The target is the DIP2311-like C-terminal domain-containing protein, a bacterial transcriptional regulator: MAKVQLNERQLKVIKRMLQTDIKGFEGGISAKKYMSITSTSKATATRDLQHMFAIKALKQIGSGRSVRYELNL

The starting binder is a nanobody: QVQLQESGGGLVQAGGSLRLSCTYSGQSSDILGAGWFRQAPGKERETVATIRMSSSHKQYADAVKGRFTISRDNAKDTVYLEMNSLKPEDTAVYYCASLTLGSNGYLEFNWGQGTQVTVSS

Computed backbone of the complex, before any changes:
Amino acid sequence: MAKVQLNERQLKVIKRMLQTDIKGFEGGISAKKYMSITSTSKATATRDLQHMFAIKALKQIGSGRSVRYELNL
Amino acid sequence: QVQLQESGGGLVQAGGSLRLSCTYSGQSSDILGAGWFRQAPGKERETVATIRMSSSHKQYADAVKGRFTISRDNAKDTVYLEMNSLKPEDTAVYYCASLTLGSNGYLEFNWGQGTQVTVSS
């Protein structure tokens, strides 16, 4: 597997998702929740999430306005 | 770096059961999650089951819910996949994988070499 360097926003969110065992992340993370955790714009959140999906770190749940992401592992 | 070793695959009749084992070694303190994936000929590798190391939270593909169970034994650094009520469509190479994060910020999926599961009718 090729190594991919994550930025600090992506790392913060990945670590949060891995450490959470509560219903707050049940069903995945949305762009809105990503923005709240990282204090970034929607455009940046969408790009960061799509990057992690493209490298298979995340999988996509739902579509359109209800799209969310879960750890692919 | 993390090393993964799968075992437990084989040939089984439909309705049968197998237990796969994945033993990991190396930088186990850097492992954030582990799981099982499978790839049938001509298909993309797909997620079967995953477990988060910090919370033991488990997730399953819809196709295997109720039939497969992922578990771990931290004392043995091992993750298991118990497969029951096997069907011919479960035939695939099963890979163990781990999600690791290095101190340098690199994210890496680490894959085992795979173990063949063949389910005959």
């Amino acid at each position: 597997m090729a190594k991919v360097q994550l930025n600090e926003r992506q790392l913060k969110v990945i670590k949060r998702m891995l450490q959470t065992d509560i219903k707050g992340f049940e069903g995945g993370i949305s762009a809105k929740k990503y923005m709240s955790i990282t204090s970034t714009s929607k455009a940046t959140a969408t790009r960061d999430l799509q990057h992690m999906f493209a490298i298979k770190a995340l999988k996509q749940i739902g579509s359109g306005r209800s799209v969310r992401y879960e750890l692919n592992l | 770096q993390v090393q993964l070793q799968e075992s437990g695959g084989g040939l089984v009749q439909a309705g049968g059961s197998l237990r796969l084992s994945c033993t990991y070694s190396g930088q186990s303190s850097d492992i954030l999650g582990a799981g099982w994936f499978r790839q049938a000929p001509g298909k993309e590798r797909e997620t079967v089951a995953t477990i988060r190391m910090s919370s033991s939270h488990k997730q399953y593909a819809d196709a295997v819910k109720g039939r497969f169970t992922i578990s771990r034994d931290n004392a043995k650094d091992t993750v298991y996949l118990e497969m029951n009520s096997l069907k011919p469509e479960d035939t695939a190479v099963y890979y163990c994988a781990s999600l690791t994060l290095g101190s340098n910020g690199y994210l890496e999926f680490n894959w085992g070499q795979g173990t063949q599961v063949t389910v005959s009718s």

The site spans the target's opening strand (Ala2 to Leu6), the helix and loop running on to Ile22, the stretch around Ala57, and the tail ending at Leu73. Numbering is sequential along each chain, without an antibody scheme. All structures here are predicted, and every statement about binding is computed from their interfaces rather than measured.

The starting design, which cannot be placed reliably on the target, is the current lead. The first round edits its CDR3, glutamate 108 to threonine and phenylalanine 109 to serine, neither with known contacts. Predicted binding is essentially unchanged. The placement stays uncertain, and the edits are dropped.

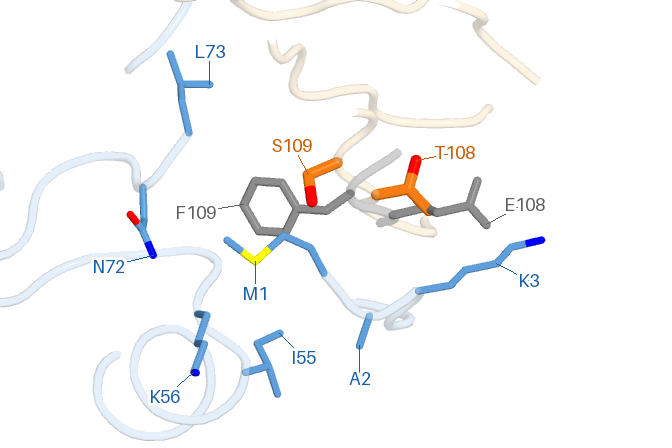
Glutamate 108 to threonine and phenylalanine 109 to serine near target Met1, Lys56 and Leu73, with old side chains gray, new ones orange and target residues blue. Each close-up shows one of several predicted models, with close polar atoms joined by dashes; the text follows the consensus of the predictions, so the two can differ.

Next, still without contacts to go on, CDR3 takes serine 98 to proline and leucine 99 to isoleucine. The pair is predicted to weaken binding and is discarded. Proline may strain the loop's base, though no dependable model shows it.

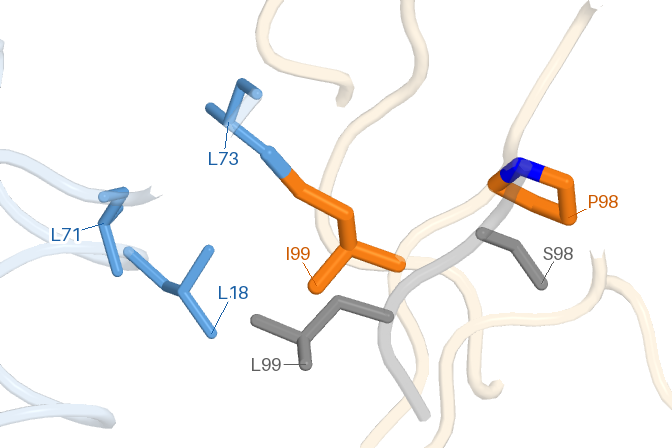
Serine 98 to proline and leucine 99 to isoleucine, with target Leu18, Leu71 and Leu73.

The third round combines serine 54 to glutamine in CDR2 with leucine 107 to phenylalanine and phenylalanine 109 to methionine in CDR3, all without established partners. Predicted binding holds level. No clear binding mode emerges, and the starting design stays.

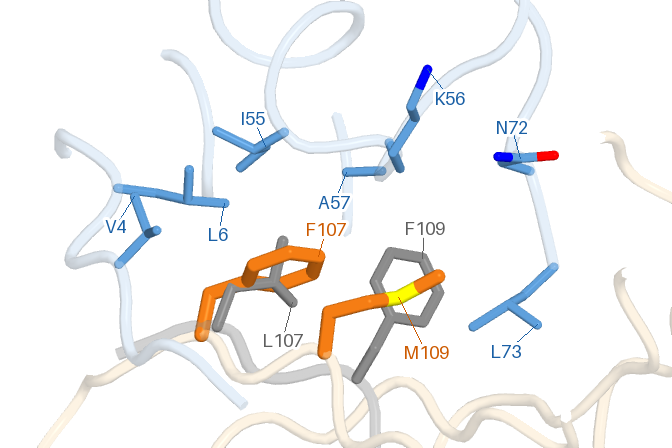
Leucine 107 to phenylalanine and phenylalanine 109 to methionine, with target Val4, Leu6 and Ala57.

Serine 28 to glycine in CDR1 follows, with glycine 102 to leucine in CDR3; again the old contacts are unknown. These edits are predicted to improve binding, and the variant becomes the current lead. It now sits in a definite position, yet neither new residue consistently touches the target. An effect on loop shape is possible, but the contacts offer no explanation.

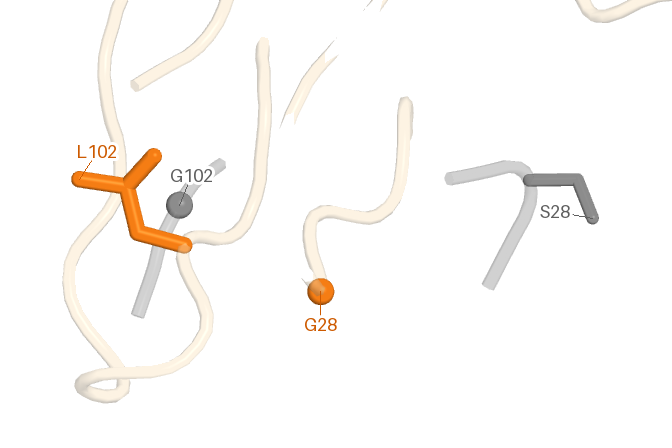
Serine 28 to glycine and glycine 102 to leucine, with no target residue close enough to draw.

In CDR2, round five makes isoleucine 51 to serine and arginine 52 to phenylalanine. The isoleucine has no regular target partner, while the arginine lies against target Leu18 and Leu71 and hydrogen-bonds to the Leu73 backbone. The variant is predicted to weaken binding sharply and is rejected. Its placement becomes unreliable: phenylalanine cannot donate that bond, and serine may undermine the nanobody's own packing.

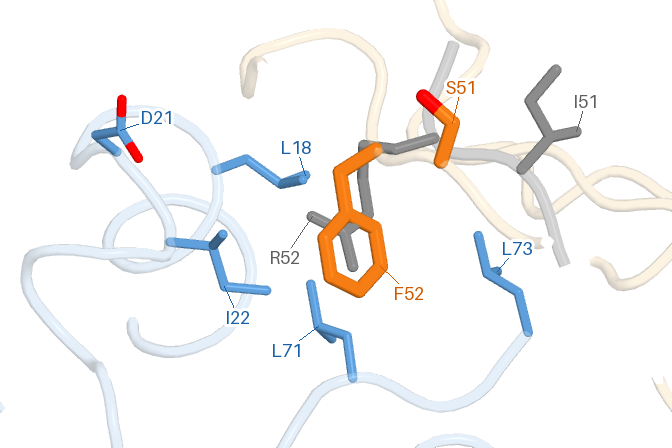
Isoleucine 51 to serine and arginine 52 to phenylalanine, with target Leu18, Ile22 and Leu71.

Round six brings leucine 99 to arginine and asparagine 104 to threonine in CDR3. The leucine grazes target Leu6, Ile14 and Leu73; the asparagine brushes Gln5. The edits are predicted to impair binding and are dropped. The complex loses definition, plausibly because arginine brings a charge among hydrophobic side chains.

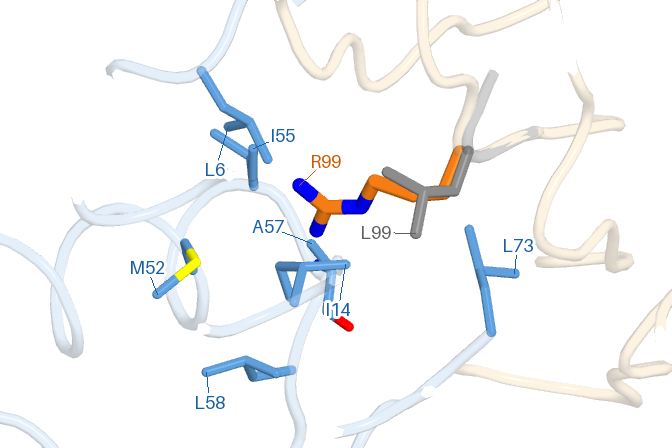
Leucine 99 to arginine, laid onto the earlier design's pose, with target Leu6, Ile14 and Leu73.

CDR3 then takes glycine 105 to asparagine and phenylalanine 109 to arginine. The glycine skims target Leu11 and Lys15; the phenylalanine pairs its backbone with Val4 and rests against Ile55, Lys56, Ala57 and Leu73. This combination is predicted to strengthen binding and becomes the current lead.

The nanobody shifts. Its Asn105 pairs backbones with target Leu6 and touches Leu11, while its Arg109 meets Met1 and hydrogen-bonds to the Lys56 and Asn72 backbones. CDR2 gains bonds to the target's Met17 and Leu18 backbones, although some contacts with Asn72 and Leu73 disappear. The gain probably reflects this whole rearrangement, which lays CDR3 along the opening strand.

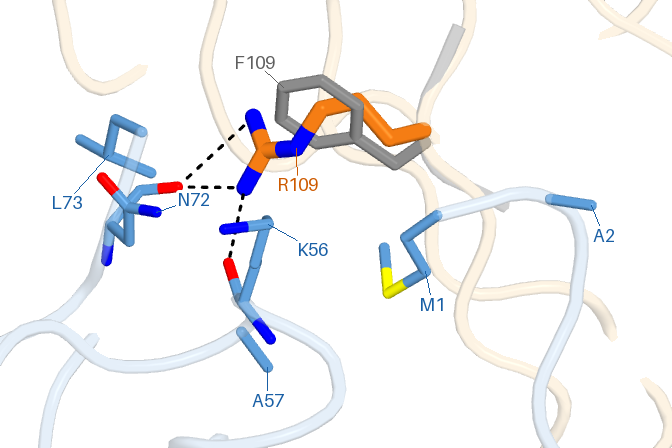
Phenylalanine 109 to arginine, the old binder laid onto the new pose, with target Met1, Lys56 and Asn72.

Round eight stays in CDR3: leucine 99 to lysine, tyrosine 106 to glutamate and leucine 107 to tyrosine. Binder Leu99 touches target Leu73, binder Tyr106 covers Lys3 to Gln5, and binder Leu107 pairs backbones with Val4 while contacting Leu6 and Ala57. The set is predicted to impair binding severely and is discarded. No trustworthy arrangement remains, perhaps because charges and a bulky ring disrupt a largely nonpolar fit.

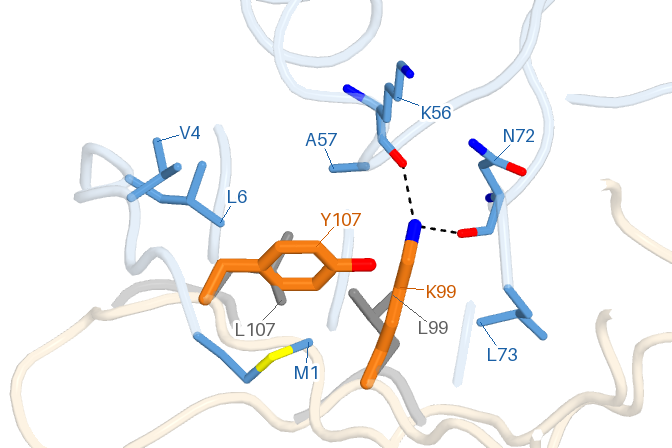
Leucine 99 to lysine and leucine 107 to tyrosine, with target Val4, Leu6 and Leu73.

Arginine 52 to methionine, serine 54 to valine and tyrosine 106 to leucine come next. The arginine bonds to the target's Met17 backbone and touches Leu73, the serine bonds to the Leu18 backbone, and the tyrosine spans Lys3 to Gln5. The variant is predicted to weaken binding, so the current lead stands. Binder Met52 touches target Leu71 and Leu73, but both CDR2 hydrogen bonds vanish and binder Leu106 misses target Lys3. Nonpolar contact apparently does not repay those losses.

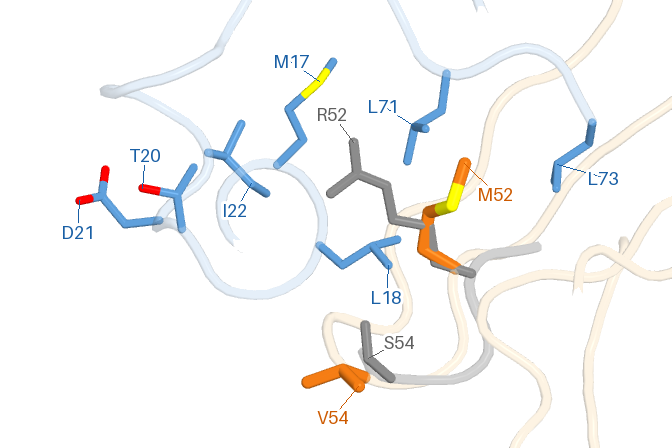
Arginine 52 to methionine and serine 54 to valine, with target Met17, Leu18 and Leu71.

Round ten pairs leucine 32 to glycine in CDR1 with histidine 57 to tyrosine in CDR2. The old residues touch target Leu18 and Ile22, respectively. The edits are predicted to improve binding and are carried forward. Tyrosine keeps the Ile22 contact, glycine only grazes Leu18, and binder Leu101 gains target Lys15. The larger ring may cover Ile22 better, or glycine may let neighboring loops settle.

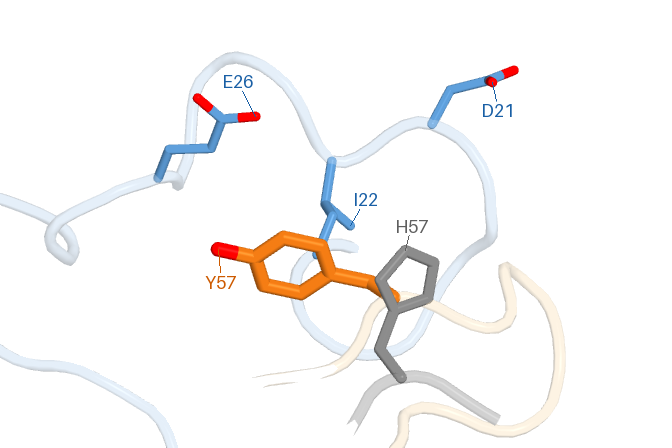
Histidine 57 to tyrosine, with target Asp21, Ile22 and Glu26.

Threonine 50 to tyrosine in CDR2 is then tried with arginine 109 to isoleucine. The threonine touches target Leu73; the arginine touches Met1 and bonds to the Ala2, Lys56 and Asn72 backbones. Together they are predicted to weaken binding greatly, and neither is kept. The model no longer places the binder reliably. Isoleucine has no side-chain donors, and tyrosine may crowd the target's tail.

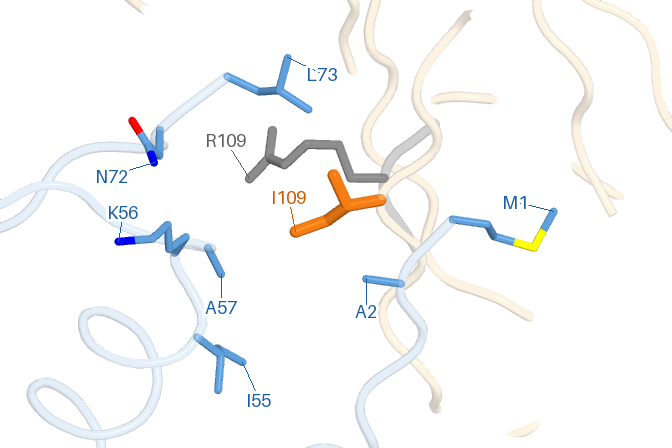
Arginine 109 to isoleucine, with target Met1, Lys56 and Asn72.

Round twelve makes threonine 50 to valine, beside target Leu73, and serine 54 to threonine, where serine now just brushes target Leu18 and Gln19. Predicted binding stays about the same, and so does the current lead. Valine preserves the Leu73 contact, suggesting that the hydroxyl it replaces is dispensable, while the new threonine bonds to the Leu18 backbone without evident benefit.

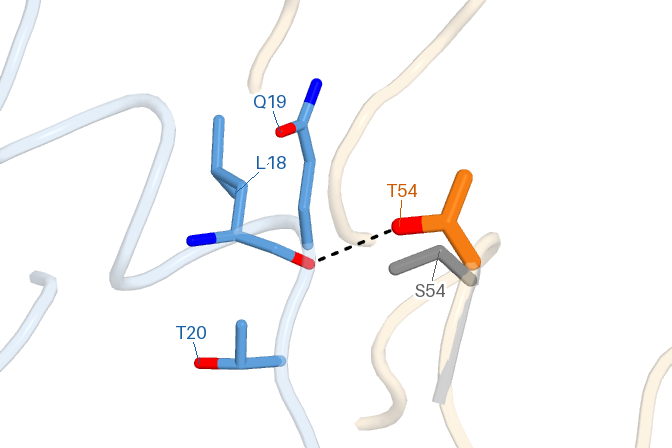
Serine 54 to threonine, with target Leu18, Gln19 and Thr20.

The next edits are alanine 34 to asparagine in CDR1, serine 54 to histidine and asparagine 105 to proline. The alanine skims target Leu73, the serine skims Leu18 and Gln19, and the asparagine bonds to Glu8 and the Leu6 backbone. They are predicted to impair binding heavily and are rejected. Histidine bonds to the Leu18 backbone, and proline keeps the Leu6 pairing and touches Gln5, but the Glu8 bond goes. That loss, or a poor fit for binder Asn34, which has no regular target partner, may be responsible.

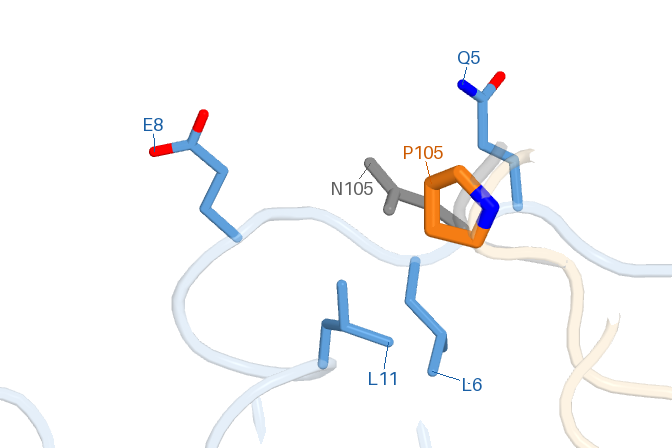
Asparagine 105 to proline, with target Gln5, Leu6 and Glu8.

Round fourteen tries serine 55 to leucine in CDR2 and leucine 107 to tryptophan. The serine lightly touches target Gln19 and Thr20; the leucine contacts Met1, Leu6 and Ala57 and pairs backbones with Val4. The variant is predicted to weaken binding markedly and is dropped. Its position becomes uncertain, possibly because tryptophan, like tyrosine earlier, overfills the space beside the strand.

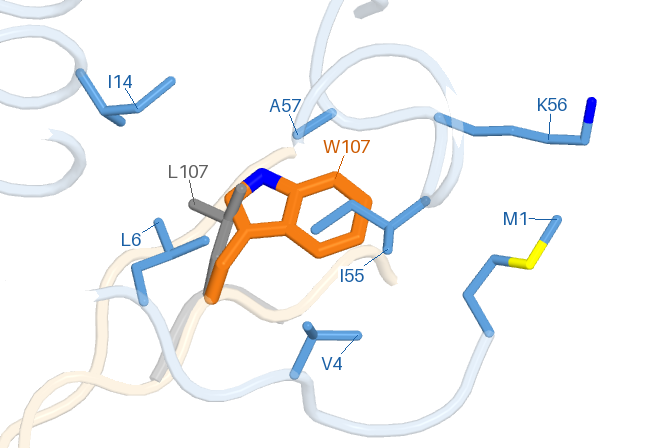
Leucine 107 to tryptophan, with target Val4, Leu6 and Ala57.

Tyrosine 106 to phenylalanine, over target Lys3 to Gln5, comes with arginine 109 to alanine, at the position bonded to target Ala2, Lys56 and Asn72. This pair is predicted to impair binding and is set aside. Phenylalanine retains the ring's contacts and alanine keeps Met1 and Ala2, but the Lys56 and Asn72 bonds go, as does binder Arg52's bond to target Met17. The missing arginine side chain is the likelier cause.

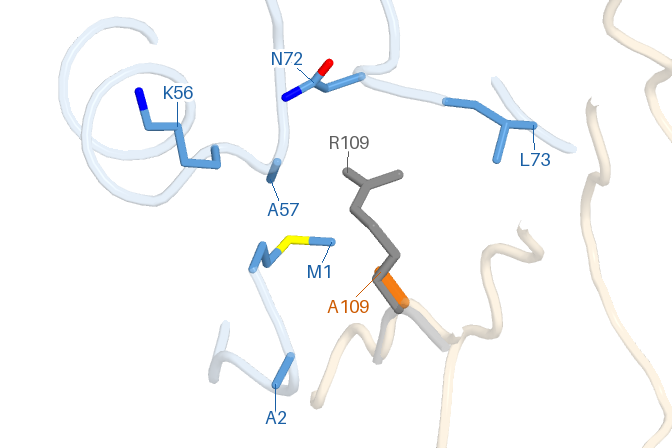
Arginine 109 to alanine, with target Ala2, Lys56 and Asn72.

Round sixteen combines glycine 32 to leucine, serine 54 to alanine and arginine 109 to alanine. The glycine and serine both graze target Leu18, and the arginine holds the same backbone partners. The combination is predicted to weaken binding steeply and is discarded. No convincing complex forms, suggesting that the restored leucine or the lost hydroxyl compounds the arginine's removal.

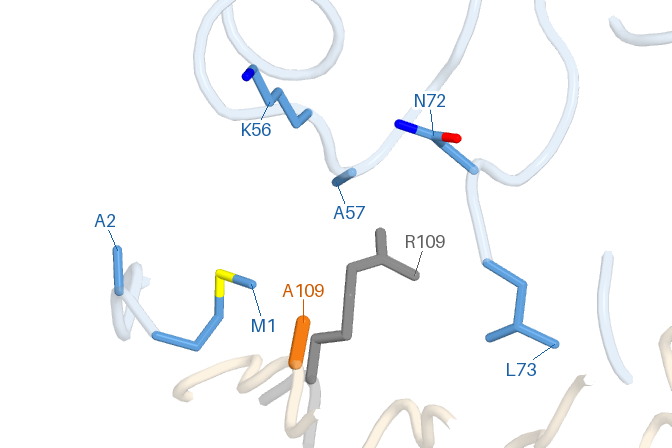
Arginine 109 to alanine, with target Met1, Ala2 and Lys56.

Glycine 33 to leucine in CDR1 follows, with serine 55 to threonine and leucine 99 to isoleucine. The glycine skims target Leu18 and Leu73, the serine skims Gln19 and Thr20, and the leucine touches Leu73. The edits are predicted to strengthen binding, giving a new current lead. Binder Leu33 and Ile99 both meet target Leu71 and Leu73, and binder Thr55 rests on target Thr20. Framework Arg45 bonds to the target's Leu73 backbone, while binder Phe37, Thr50 and Arg52 give up tail contacts. Snugger hydrophobic packing around the tail is a plausible reason.

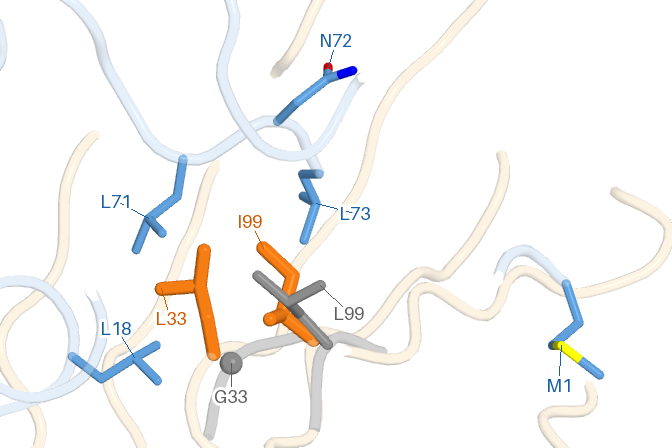
Glycine 33 to leucine and leucine 99 to isoleucine, with target Leu18, Leu71 and Leu73.

Round eighteen makes leucine 33 to alanine, against target Leu71 and Leu73, and arginine 109 to glycine, at the link to target Ala2, Lys56 and Asn72. These are predicted to impair binding substantially and are rejected. Alanine only grazes Leu18 and Leu73, and glycine has just a backbone bond to Met1. The tail probably loses hydrophobic cover and polar anchoring together.

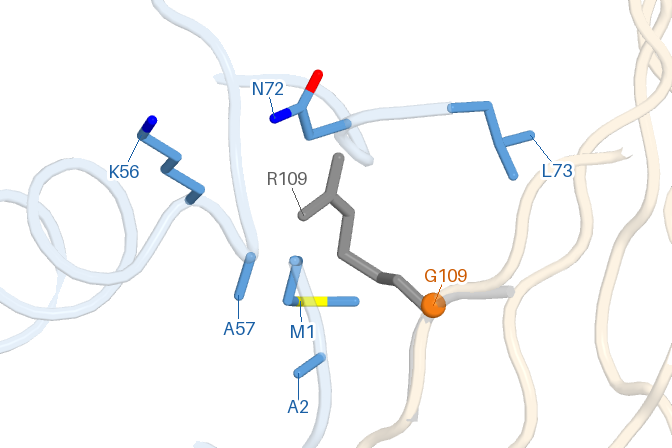
Arginine 109 to glycine, with target Met1, Lys56 and Asn72.

The best design overall comes from round seventeen and retains the edits of rounds four, seven and ten. It is predicted to bind far better than the start, with moderate confidence in the modelled interface: QVQLQESGGGLVQAGGSLRLSCTYSGQGSDIGLAGWFRQAPGKERETVATIRMSTSYKQYADAVKGRFTISRDNAKDTVYLEMNSLKPEDTAVYYCASITLLSNNYLERNWGQGTQVTVSS

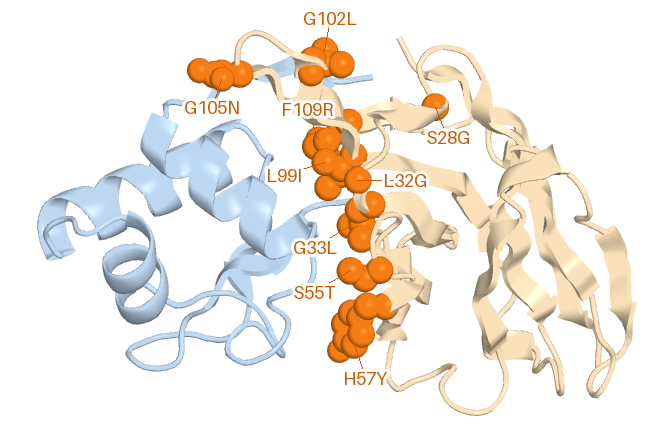
The final complex, target pale blue and binder pale orange, with side chains that differ from the start as orange spheres.

Because edits came in groups, individual preferences remain inferences. The predictions favor a CDR3 that pairs its backbone with target Ala2, Val4 and Leu6, carrying asparagine at binder position 105, an aromatic ring at 106 and leucine at 107. They favor aliphatic side chains at binder positions 33 and 99 around target Leu71 and Leu73, with binder Leu101 against the helix. Binder Arg109 supplies hydrogen bonds to the target's Lys56 and Asn72 backbones, and binder Arg52 bonds to the target's Met17 backbone and forms a salt bridge with Glu70. Small hydroxyl-bearing residues at binder positions 54 and 55, and tyrosine at 57, suit the target's stretch from Leu18 to Ile22. The predictions disfavor, on the binder, positive charge at 99, large rings at 50 or 107, proline at 105, and nonpolar replacements for Arg52 or Arg109.